User: A phenylalanine at the end of a helix stands out among the many leucines in this site on horse uteroglobin. I have a 93-residue minibinder designed against it.

Target: EICQSFADIIQGLFLGTPASFEAAVEPFKPDADMKAATTQLKTLVDFLPKNTKDSILKLMDKIAKSPLCA

Starting binder: NKKHLSHMTSSQALLMILILIAVIVALLPTEEERKAFIKEMEELIEKYSLFEFYEILGEKMDEKYEENFDKAPEKVKESIRRNYFVFRRFYNQ

Computed backbone of the complex, before any changes:
Amino acid sequence: EICQSFADIIQGLFLGTPASFEAAVEPFKPDADMKAATTQLKTLVDFLPKNTKDSILKLMDKIAKSPLCA
Amino acid sequence: NKKHLSHMTSSQALLMILILIAVIVALLPTEEERKAFIKEMEELIEKYSLFEFYEILGEKMDEKYEENFDKAPEKVKESIRRNYFVFRRFYNQ
Repeated sequence: EICQSFADIIQGLFLGTPASFEAAVEPFKPDADMKAATTQLKTLVDFLPKNTKDSILKLMDKIAKSPLCA
Repeated sequence: NKKHLSHMTSSQALLMILILIAVIVALLPTEEERKAFIKEMEELIEKYSLFEFYEILGEKMDEKYEENFDKAPEKVKESIRRNYFVFRRFYNQ
């Protein structure tokens, strides 16, 4: 279940809208500081070149499928 | 003699790992450095536990923030600073 929530965040961050990303973060119950940070994170990621975003996304998908996400 | 990491949940560690990877990549000035970092991370996820991997990323975050924050693109400086502040709060160091 944690790994599904993590996968949803990855999809929202790299492939989604700001709204869909914020919705994906809510199950982690972020406090105000964390919410502000994640909102700013979407801006940061959207700034990155596409090939860089694709590489990070591939890494994040590996993490989601690994024992780290057990 | 308690470790800060013993009080962090797996879900918190995963979210912080996501944050750390994205911010570190943004702090790296060249595509070559970004690719090398990502390849290194792909290798480390095979070797380390969740909290060990988080700790390695935290050390790299401190290093890259100190080295490169002043040179980061202005468009992303606030994003980097905000996320670094949250990281340090969780790390409690």

How are its variants compared?

Model: Each design is compared with the parent, the best binder so far. All structures and changes in binding are computed predictions, not laboratory measurements.

User: What happens with Ala26→Gln and Leu50→Tyr in the binder? Ala26 rests against the target's Leu44, and Leu50 against its Leu68.

Model: The pair is predicted to destabilize the complex greatly. Gln26 only grazes target Leu44, Phe47 and Leu48, while Tyr50 keeps the Leu68 contact. Both bring polar groups to greasy surfaces, which may be costly, but their effects cannot be separated.

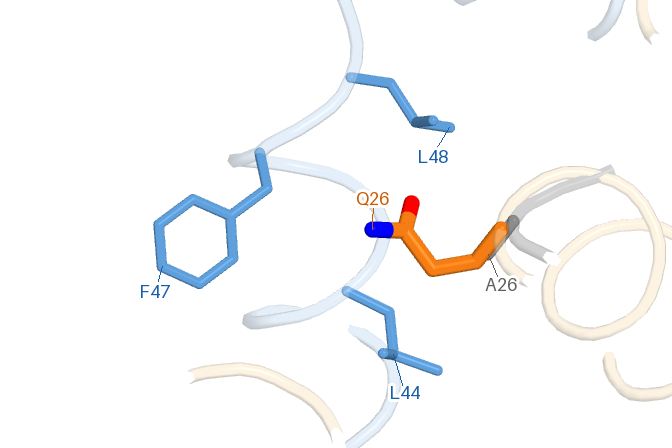
Ala26→Gln, with the old side chain gray, the new one orange, and target Leu44, Phe47 and Leu48 blue. Each close-up shows one of several predicted models, with close polar atoms joined by dashes; the text follows the consensus of the predictions, so the two can differ.

User: And Arg34→Pro with Arg82→Thr? Arg34 brushes target Leu48, Pro49 and Thr52, while Arg82 lies across Ala36, Ala37 and Gln40.

Model: They are predicted to be harmless, without displacing the parent. Pro34 meets target Thr52, and Thr82 retains Ala37 and Gln40, suggesting that neither arginine's charge is essential.

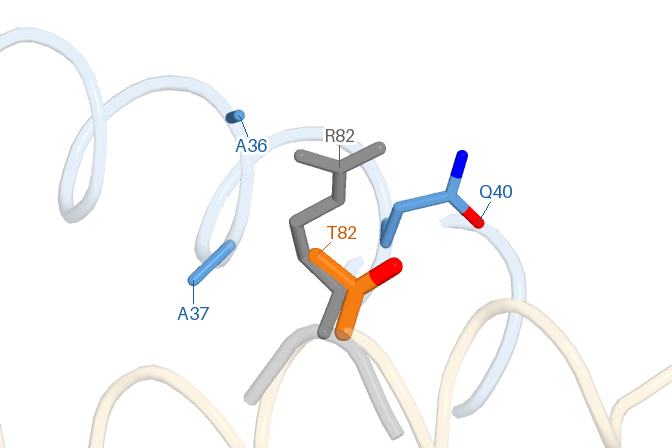
Arg82→Thr beside target Ala36, Ala37 and Gln40.

User: What about Ile45→Ala and Phe85→Arg? Ile45 sits against target Lys62, Ile63 and Leu68, and Phe85 hardly reaches Asp33.

Model: The modelled interaction gets weaker. Ala45 only skims target Ile63 and Leu68, and Arg85 finds no lasting partner. Lost hydrophobic packing at position 45 is the likelier cause, since a methyl group fills much less space than isoleucine.

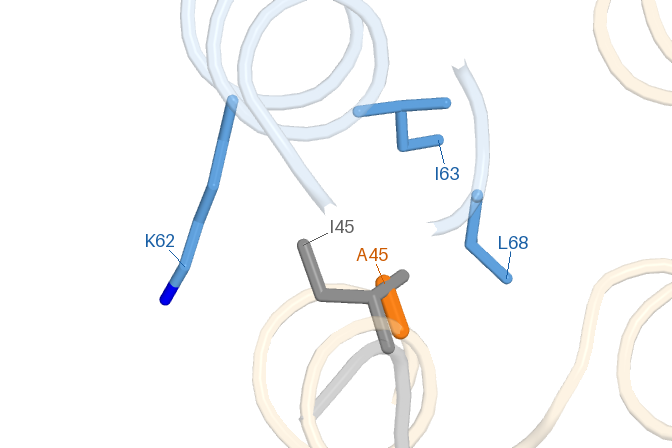
Ile45→Ala with target Lys62, Ile63 and Leu68.

User: How do Ser11→Ala and Ala22→Val fare? Ser11 contacts target Ile2 and Phe28, while Ala22 grazes Leu41, Leu44 and Val45.

Model: This design is slightly favored by the calculation and becomes the parent. Ala11 keeps the same neighbors, and Val22 now fits against target Leu41, Leu44 and Val45. Valine plausibly fills a hydrophobic gap, though removing serine's hydroxyl from nonpolar surroundings could also contribute.

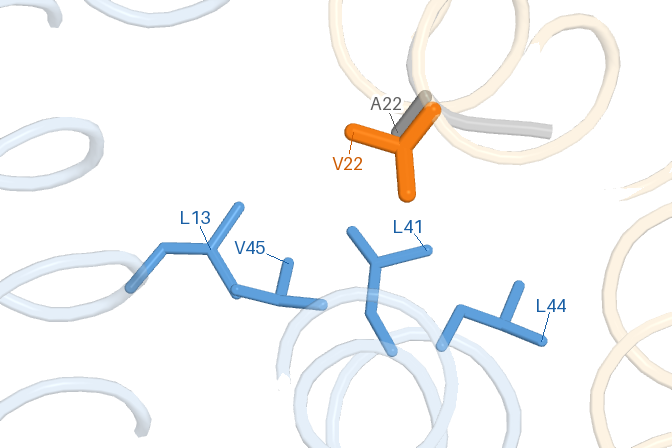
Ala22→Val among target Leu13, Leu41, Leu44 and Val45.

User: Take Lys35→Gln with Arg82→Ile. Lys35 has no regular partner, and Arg82 covers target Ala36, Ala37 and Gln40.

Model: The modelled interaction is about unchanged, so the parent stays. Gln35 hydrogen-bonds to target Ser55, and Ile82 touches Ala37 and Gln40. Meanwhile binder Glu42 loses its salt bridge to target Lys62, so gains and losses may cancel.

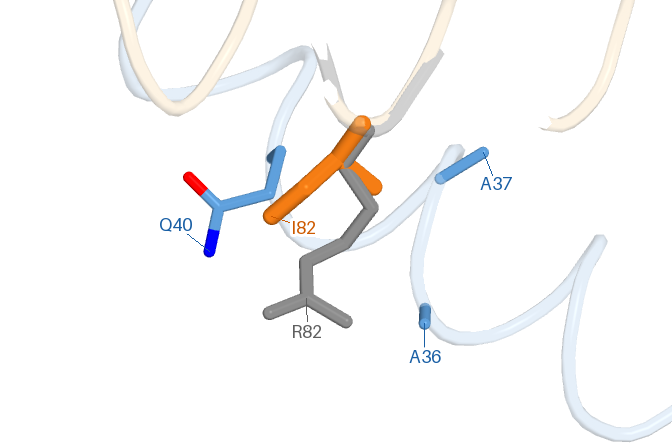
Arg82→Ile near target Ala36, Ala37 and Gln40.

User: What of Ser10→Lys and Arg89→Lys? Ser10 just brushes target Ile2, and Arg89 forms a salt bridge with Asp33.

Model: Together they are predicted to stabilize the complex, and both carry forward. Lys10 reaches the target's C-terminus, hydrogen-bonding to the backbone of Cys69 and Ala70. Lys89 pairs with both target Asp31 and Asp33. A flexible chain tipped with positive charge suits these oxygen-rich spots, and either lysine could account for the gain.

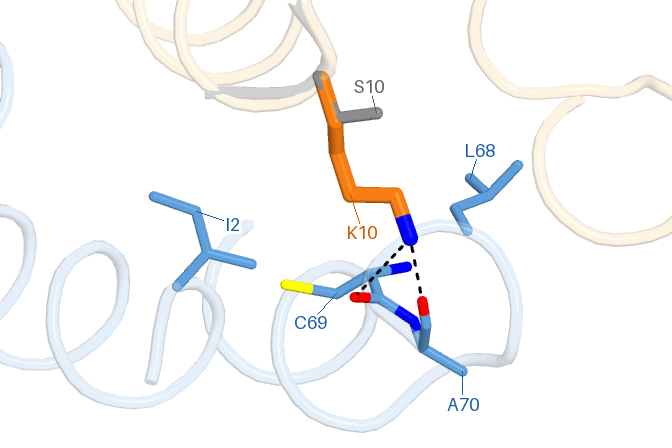
Ser10→Lys with target Ile2, Leu68, Cys69 and Ala70.

User: Next are Leu14→Trp and Val76→Leu. Leu14 lies against target Phe6 and Cys69, and Val76 against Leu44 and Phe47.

Model: The combination is predicted to be harmful. Trp14 adds target Ile2, Ile63 and Leu68 to its neighbors, and Leu76 keeps valine's partners. However, binder Lys10 loses its bond to target Ala70, and binder Leu18 leaves target Met60. The extra bulk may disturb the surrounding fit.

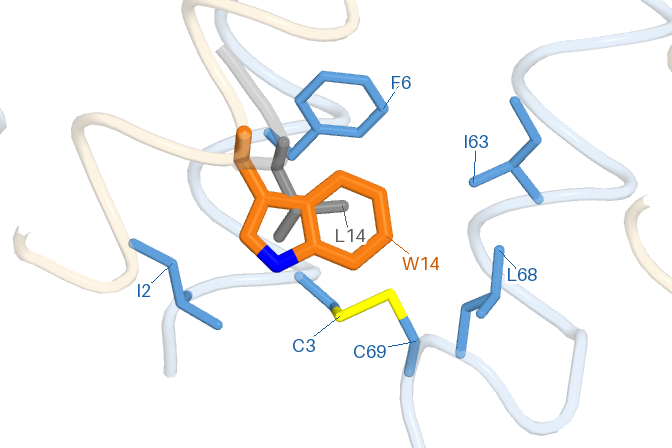
Leu14→Trp amid target Ile2, Phe6, Ile63, Leu68 and Cys69.

User: And Ile38→Ser with Val86→Gln? Ile38 touches target Ser55, Ile56 and Leu59, while Val86 touches Asp33, Met34 and Ala37.

Model: The calculation has no real preference, and the parent stands. Ser38 keeps only faint contact, while Gln86 retains valine's neighbors. New packing of binder Glu42 against target Lys58 and Lys62 may offset the smaller side chain.

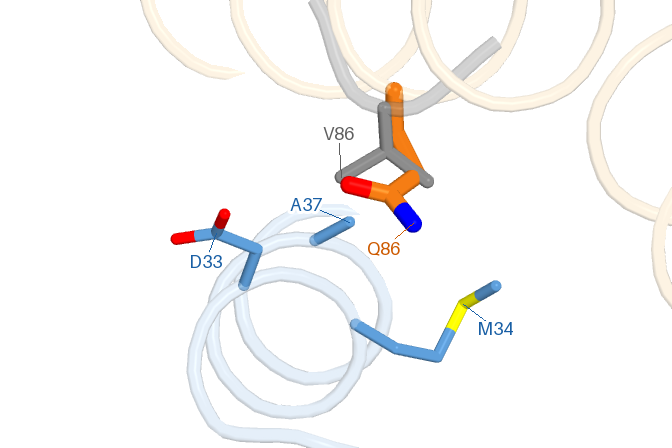
Val86→Gln beside target Asp33, Met34 and Ala37.

User: Suppose Leu50→Met accompanies Val76→Leu. Leu50 contacts target Leu68, and Val76 contacts Leu44 and Phe47.

Model: That design is disfavored by the calculation. Both new residues keep the old partners, so their contacts do not explain it. Leu76 has now appeared in two disfavored designs, which casts suspicion on it without isolating it.

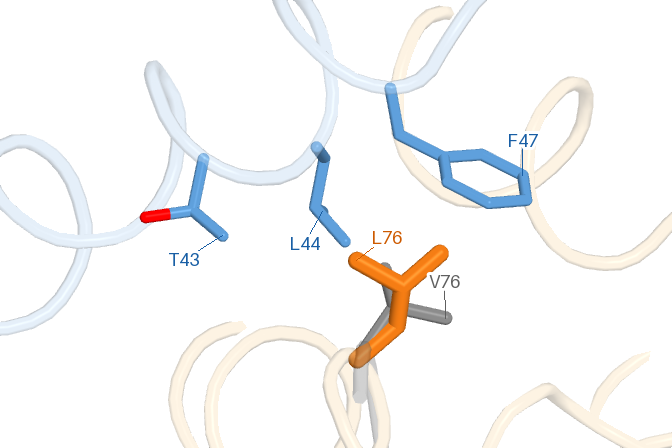
Val76→Leu near target Thr43, Leu44 and Phe47.

User: What do Val22→Leu and Val23→Ile do? Val22 meets target Leu41, Leu44 and Val45, and Val23 meets Leu44.

Model: They are predicted to destabilize the complex. Ile23 stays on target Leu44, but Leu22 gives up Leu41 and Leu44, keeping Val45 and reaching Ile56. Leucine may be too long for the space valine occupies, although Ile23 could share the blame.

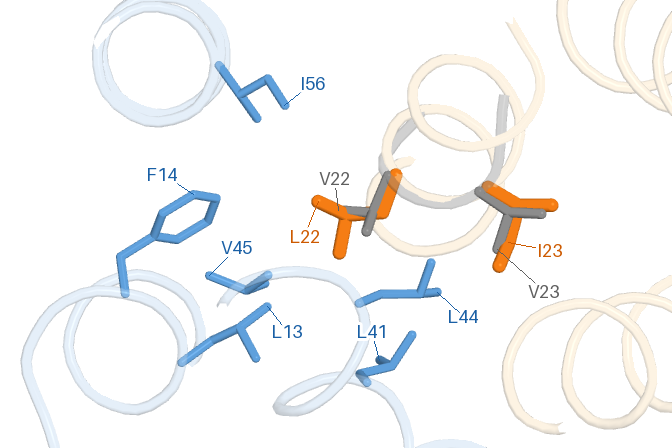
Val22→Leu and Val23→Ile with target Leu41, Leu44, Val45 and Ile56.

User: Consider Lys75→Glu and Glu78→Asp. Lys75 leans on target Phe47, and Glu78 scarcely reaches Gln40.

Model: These are predicted to be harmless, and neither is kept. Glu75 still leans on target Phe47, and Asp78 remains marginal. Tolerance of the charge reversal suggests that position 75 meets the ring through its carbon atoms.

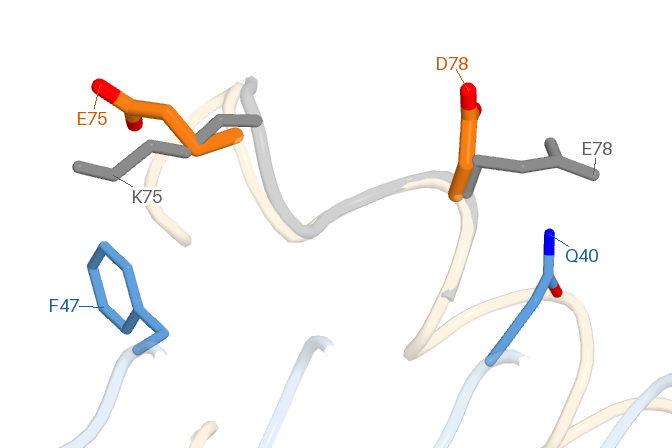
Lys75→Glu and Glu78→Asp beside target Gln40 and Phe47.

User: How about Thr9→Asn with Arg34→Ala? Thr9 has no consistent contact, and Arg34 skims target Phe47, Leu48, Pro49 and Thr52.

Model: The modelled interaction holds about level, leaving the parent in place. Asn9 also lacks a partner, and Ala34 only brushes target Thr52. Both positions appear peripheral.

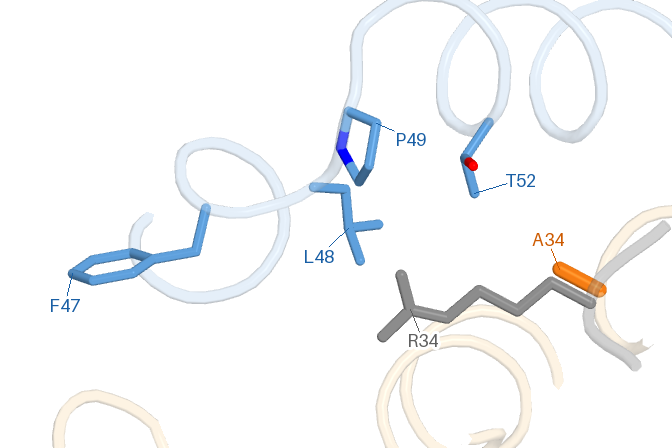
Arg34→Ala near target Phe47, Leu48, Pro49 and Thr52.

User: And Ala11→Leu with Phe85→Arg? Ala11 touches target Ile2 and Phe28, and in this parent Phe85 rests on Asp33.

Model: The predicted effect is neutral, so neither carries forward. Leu11 adds target Ser5, while Arg85 makes no lasting contact. Position 11 seems to have spare room. Tolerance of Arg85 here also points toward Ile45→Ala as the trouble in their earlier pairing.

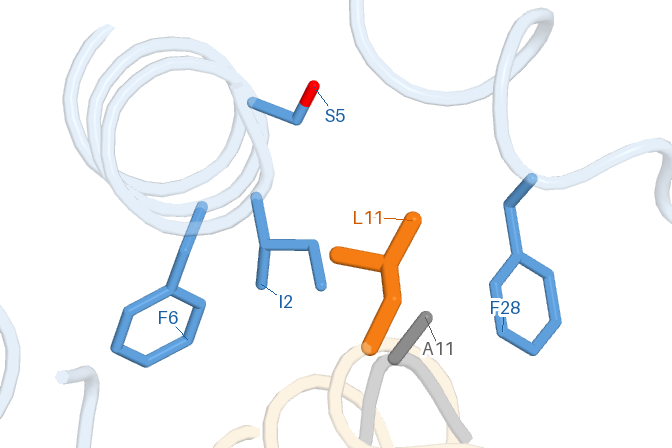
Ala11→Leu with target Ile2, Ser5, Phe6 and Phe28.

User: What follows from Leu14→Tyr and Lys89→His? Leu14 contacts target Phe6 and Cys69, and Lys89 bridges to Asp31 and Asp33.

Model: The modelled interaction gets much weaker. Tyr14 adds target Ile2 and a hydrogen bond to the Leu68 backbone, but binder Lys10 loses its bond to target Ala70. His89, shorter and mostly uncharged, abandons both aspartates. Crowding and lost charge pairing may compound each other.

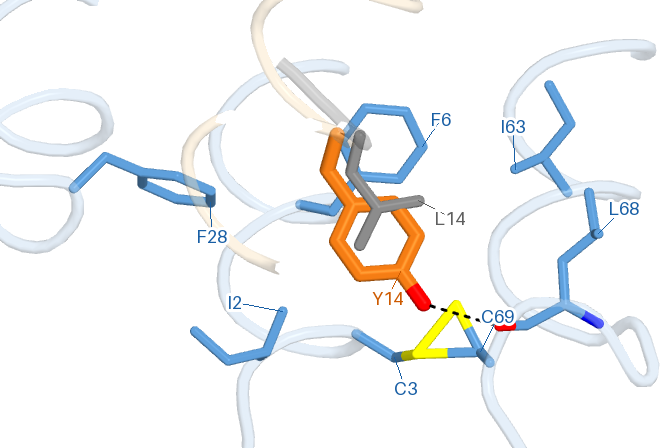
Leu14→Tyr among target Ile2, Phe6, Leu68 and Cys69.

User: What about Lys10→Tyr with Leu14→Phe? Lys10 bonds to the backbone of target Cys69 and Ala70, and Leu14 sits against Phe6 and Cys69.

Model: This pair is predicted to be harmful. Tyr10 has no settled contact, although Phe14 gains target Ile2 and Ile63. The lost hydrogen bonds could be responsible, as could another ring at position 14.

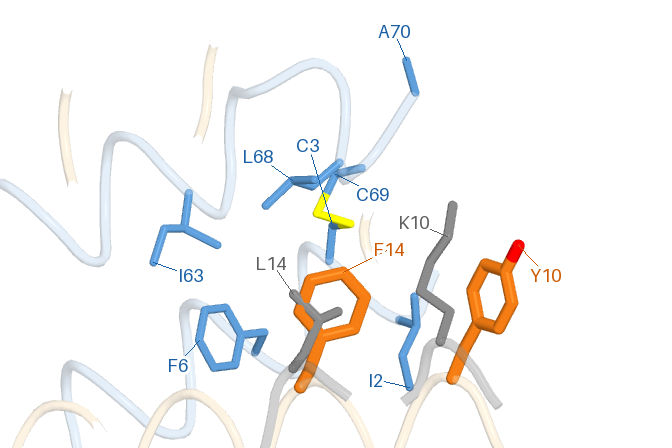
Leu14→Phe and Lys10→Tyr with target Ile2, Phe6, Ile63, Cys69 and Ala70.

User: How do Lys35→Gln and Arg82→Ile fare on the current parent? Lys35 still lacks a partner, and Arg82 spans target Ala36, Ala37 and Gln40.

Model: Here they are predicted to be helpful, giving a new parent. Gln35 again hydrogen-bonds to target Ser55, and Ile82 lies against Ala36 and Gln40. This time binder Glu42 keeps its salt bridge with target Lys62. That may explain the different outcome, though the contacts do not show how the binder's added Lys10 and Lys89 influence it.

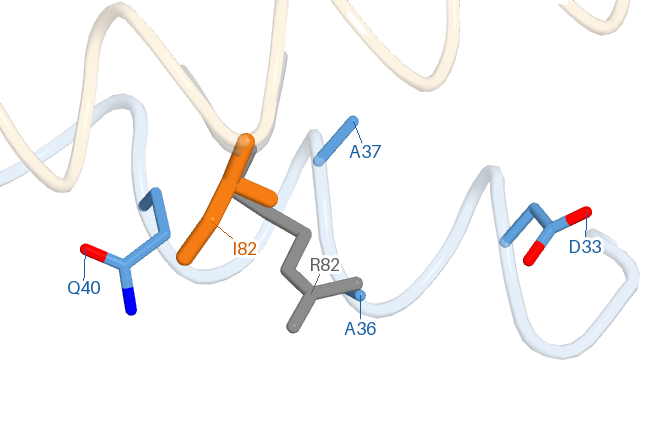
Arg82→Ile beside target Asp33, Ala36, Ala37 and Gln40.

User: Now take Leu14→Val and Met16→Val. Leu14 touches target Phe6 and Cys69, and Met16 touches Met34.

Model: The design is strongly disfavored by the calculation. Val14 retains only target Phe6, Val16 hardly reaches Met34, and binder Lys10 loses its bond to the target's Cys69 backbone. Valine is probably too short at one or both positions, and its branching near the backbone is also less suited to a helix.

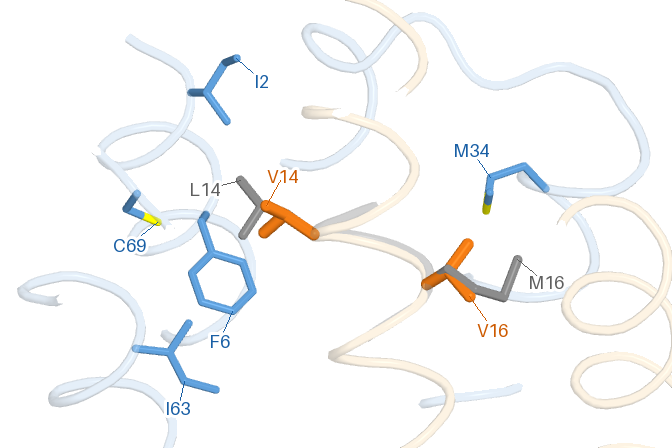
Leu14→Val and Met16→Val with target Phe6, Met34 and Cys69.

User: And Lys10→Val with Asn83→Val? Both original residues hydrogen-bond to the target's backbone, Lys10 at Cys69 and Ala70, and Asn83 at Ala37.

Model: The modelled interaction gets slightly weaker. Val10 has no stable partner, while Val83 rests on target Ala37 and Gln40. Valine's side chain cannot form hydrogen bonds, but new packing, including binder Ile19 against target Ala37 and Thr38, may soften the loss.

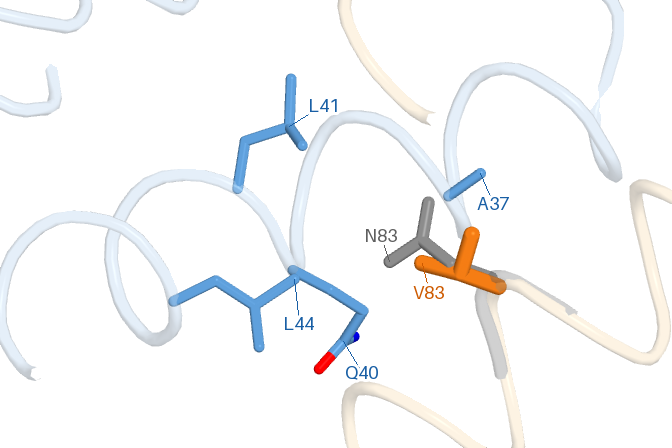
Asn83→Val near target Ala37, Gln40, Leu41 and Leu44.

User: What happens with Ala26→Trp and Met41→Leu? Ala26 now only grazes target Leu44, Phe47 and Leu48, and Met41 contacts Leu59.

Model: They are predicted to be harmless, and the parent remains. Trp26 covers target Leu44, Phe47 and Leu48 and hydrogen-bonds to the Leu44 backbone, while binder Leu41 keeps target Leu59. Binder Val23 and Val25 lose contacts on the patch Trp26 covers, suggesting an even trade. Size alone therefore seems an unlikely objection to the earlier Gln26.

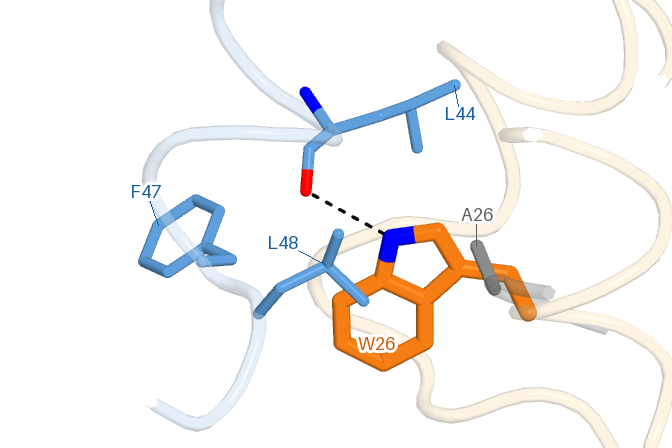
Ala26→Trp with target Leu44, Phe47 and Leu48.

User: Which design comes out best overall?

Model: The one carrying Ser10→Lys, Ser11→Ala, Ala22→Val, Lys35→Gln, Arg82→Ile and Arg89→Lys. Its modelled interaction is far stronger than the starting binder's, and its interface is predicted with confidence.

Final binder: NKKHLSHMTKAQALLMILILIVVIVALLPTEEERQAFIKEMEELIEKYSLFEFYEILGEKMDEKYEENFDKAPEKVKESIRINYFVFRKFYNQ

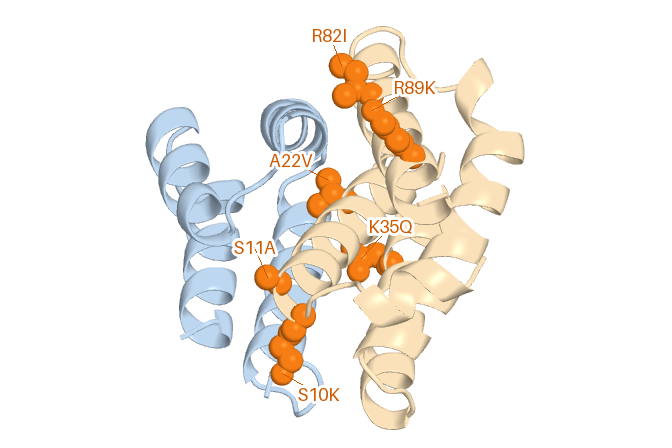
The final complex, with the target pale blue, the binder pale orange, and side chains that differ from the start as orange spheres.

User: So what does this target want from a binder?

Model: The predictions favor a hydrophobic face with closely matched side-chain sizes. Binder Leu14, Leu15, Leu18, Ile21 and Val22 form its center, covering target residues such as Phe6, Phe28, Leu41, Leu44 and Met60. Binder Ile45 and Leu50 meet target Leu68, and binder Val76 meets target Phe47.

Around that face, they favor polar side chains that reach a partner: binder Lys10 for the target's C-terminal backbone, Lys89 for its Asp33, and Gln35, introduced together with Ile82, for its Ser55. Binder positions 9, 34, 75 and 78 look permissive.

The calculation disfavors designs with an aromatic residue or valine at binder position 14, leucine at 22 or 76, alanine at 45, or tyrosine or methionine at 50, along with those giving up Lys10 or Lys89. Because substitutions come in pairs, each individual preference is an inference. Overall, the predictions favor filling a gap while preserving neighboring contacts over simply adding bulk.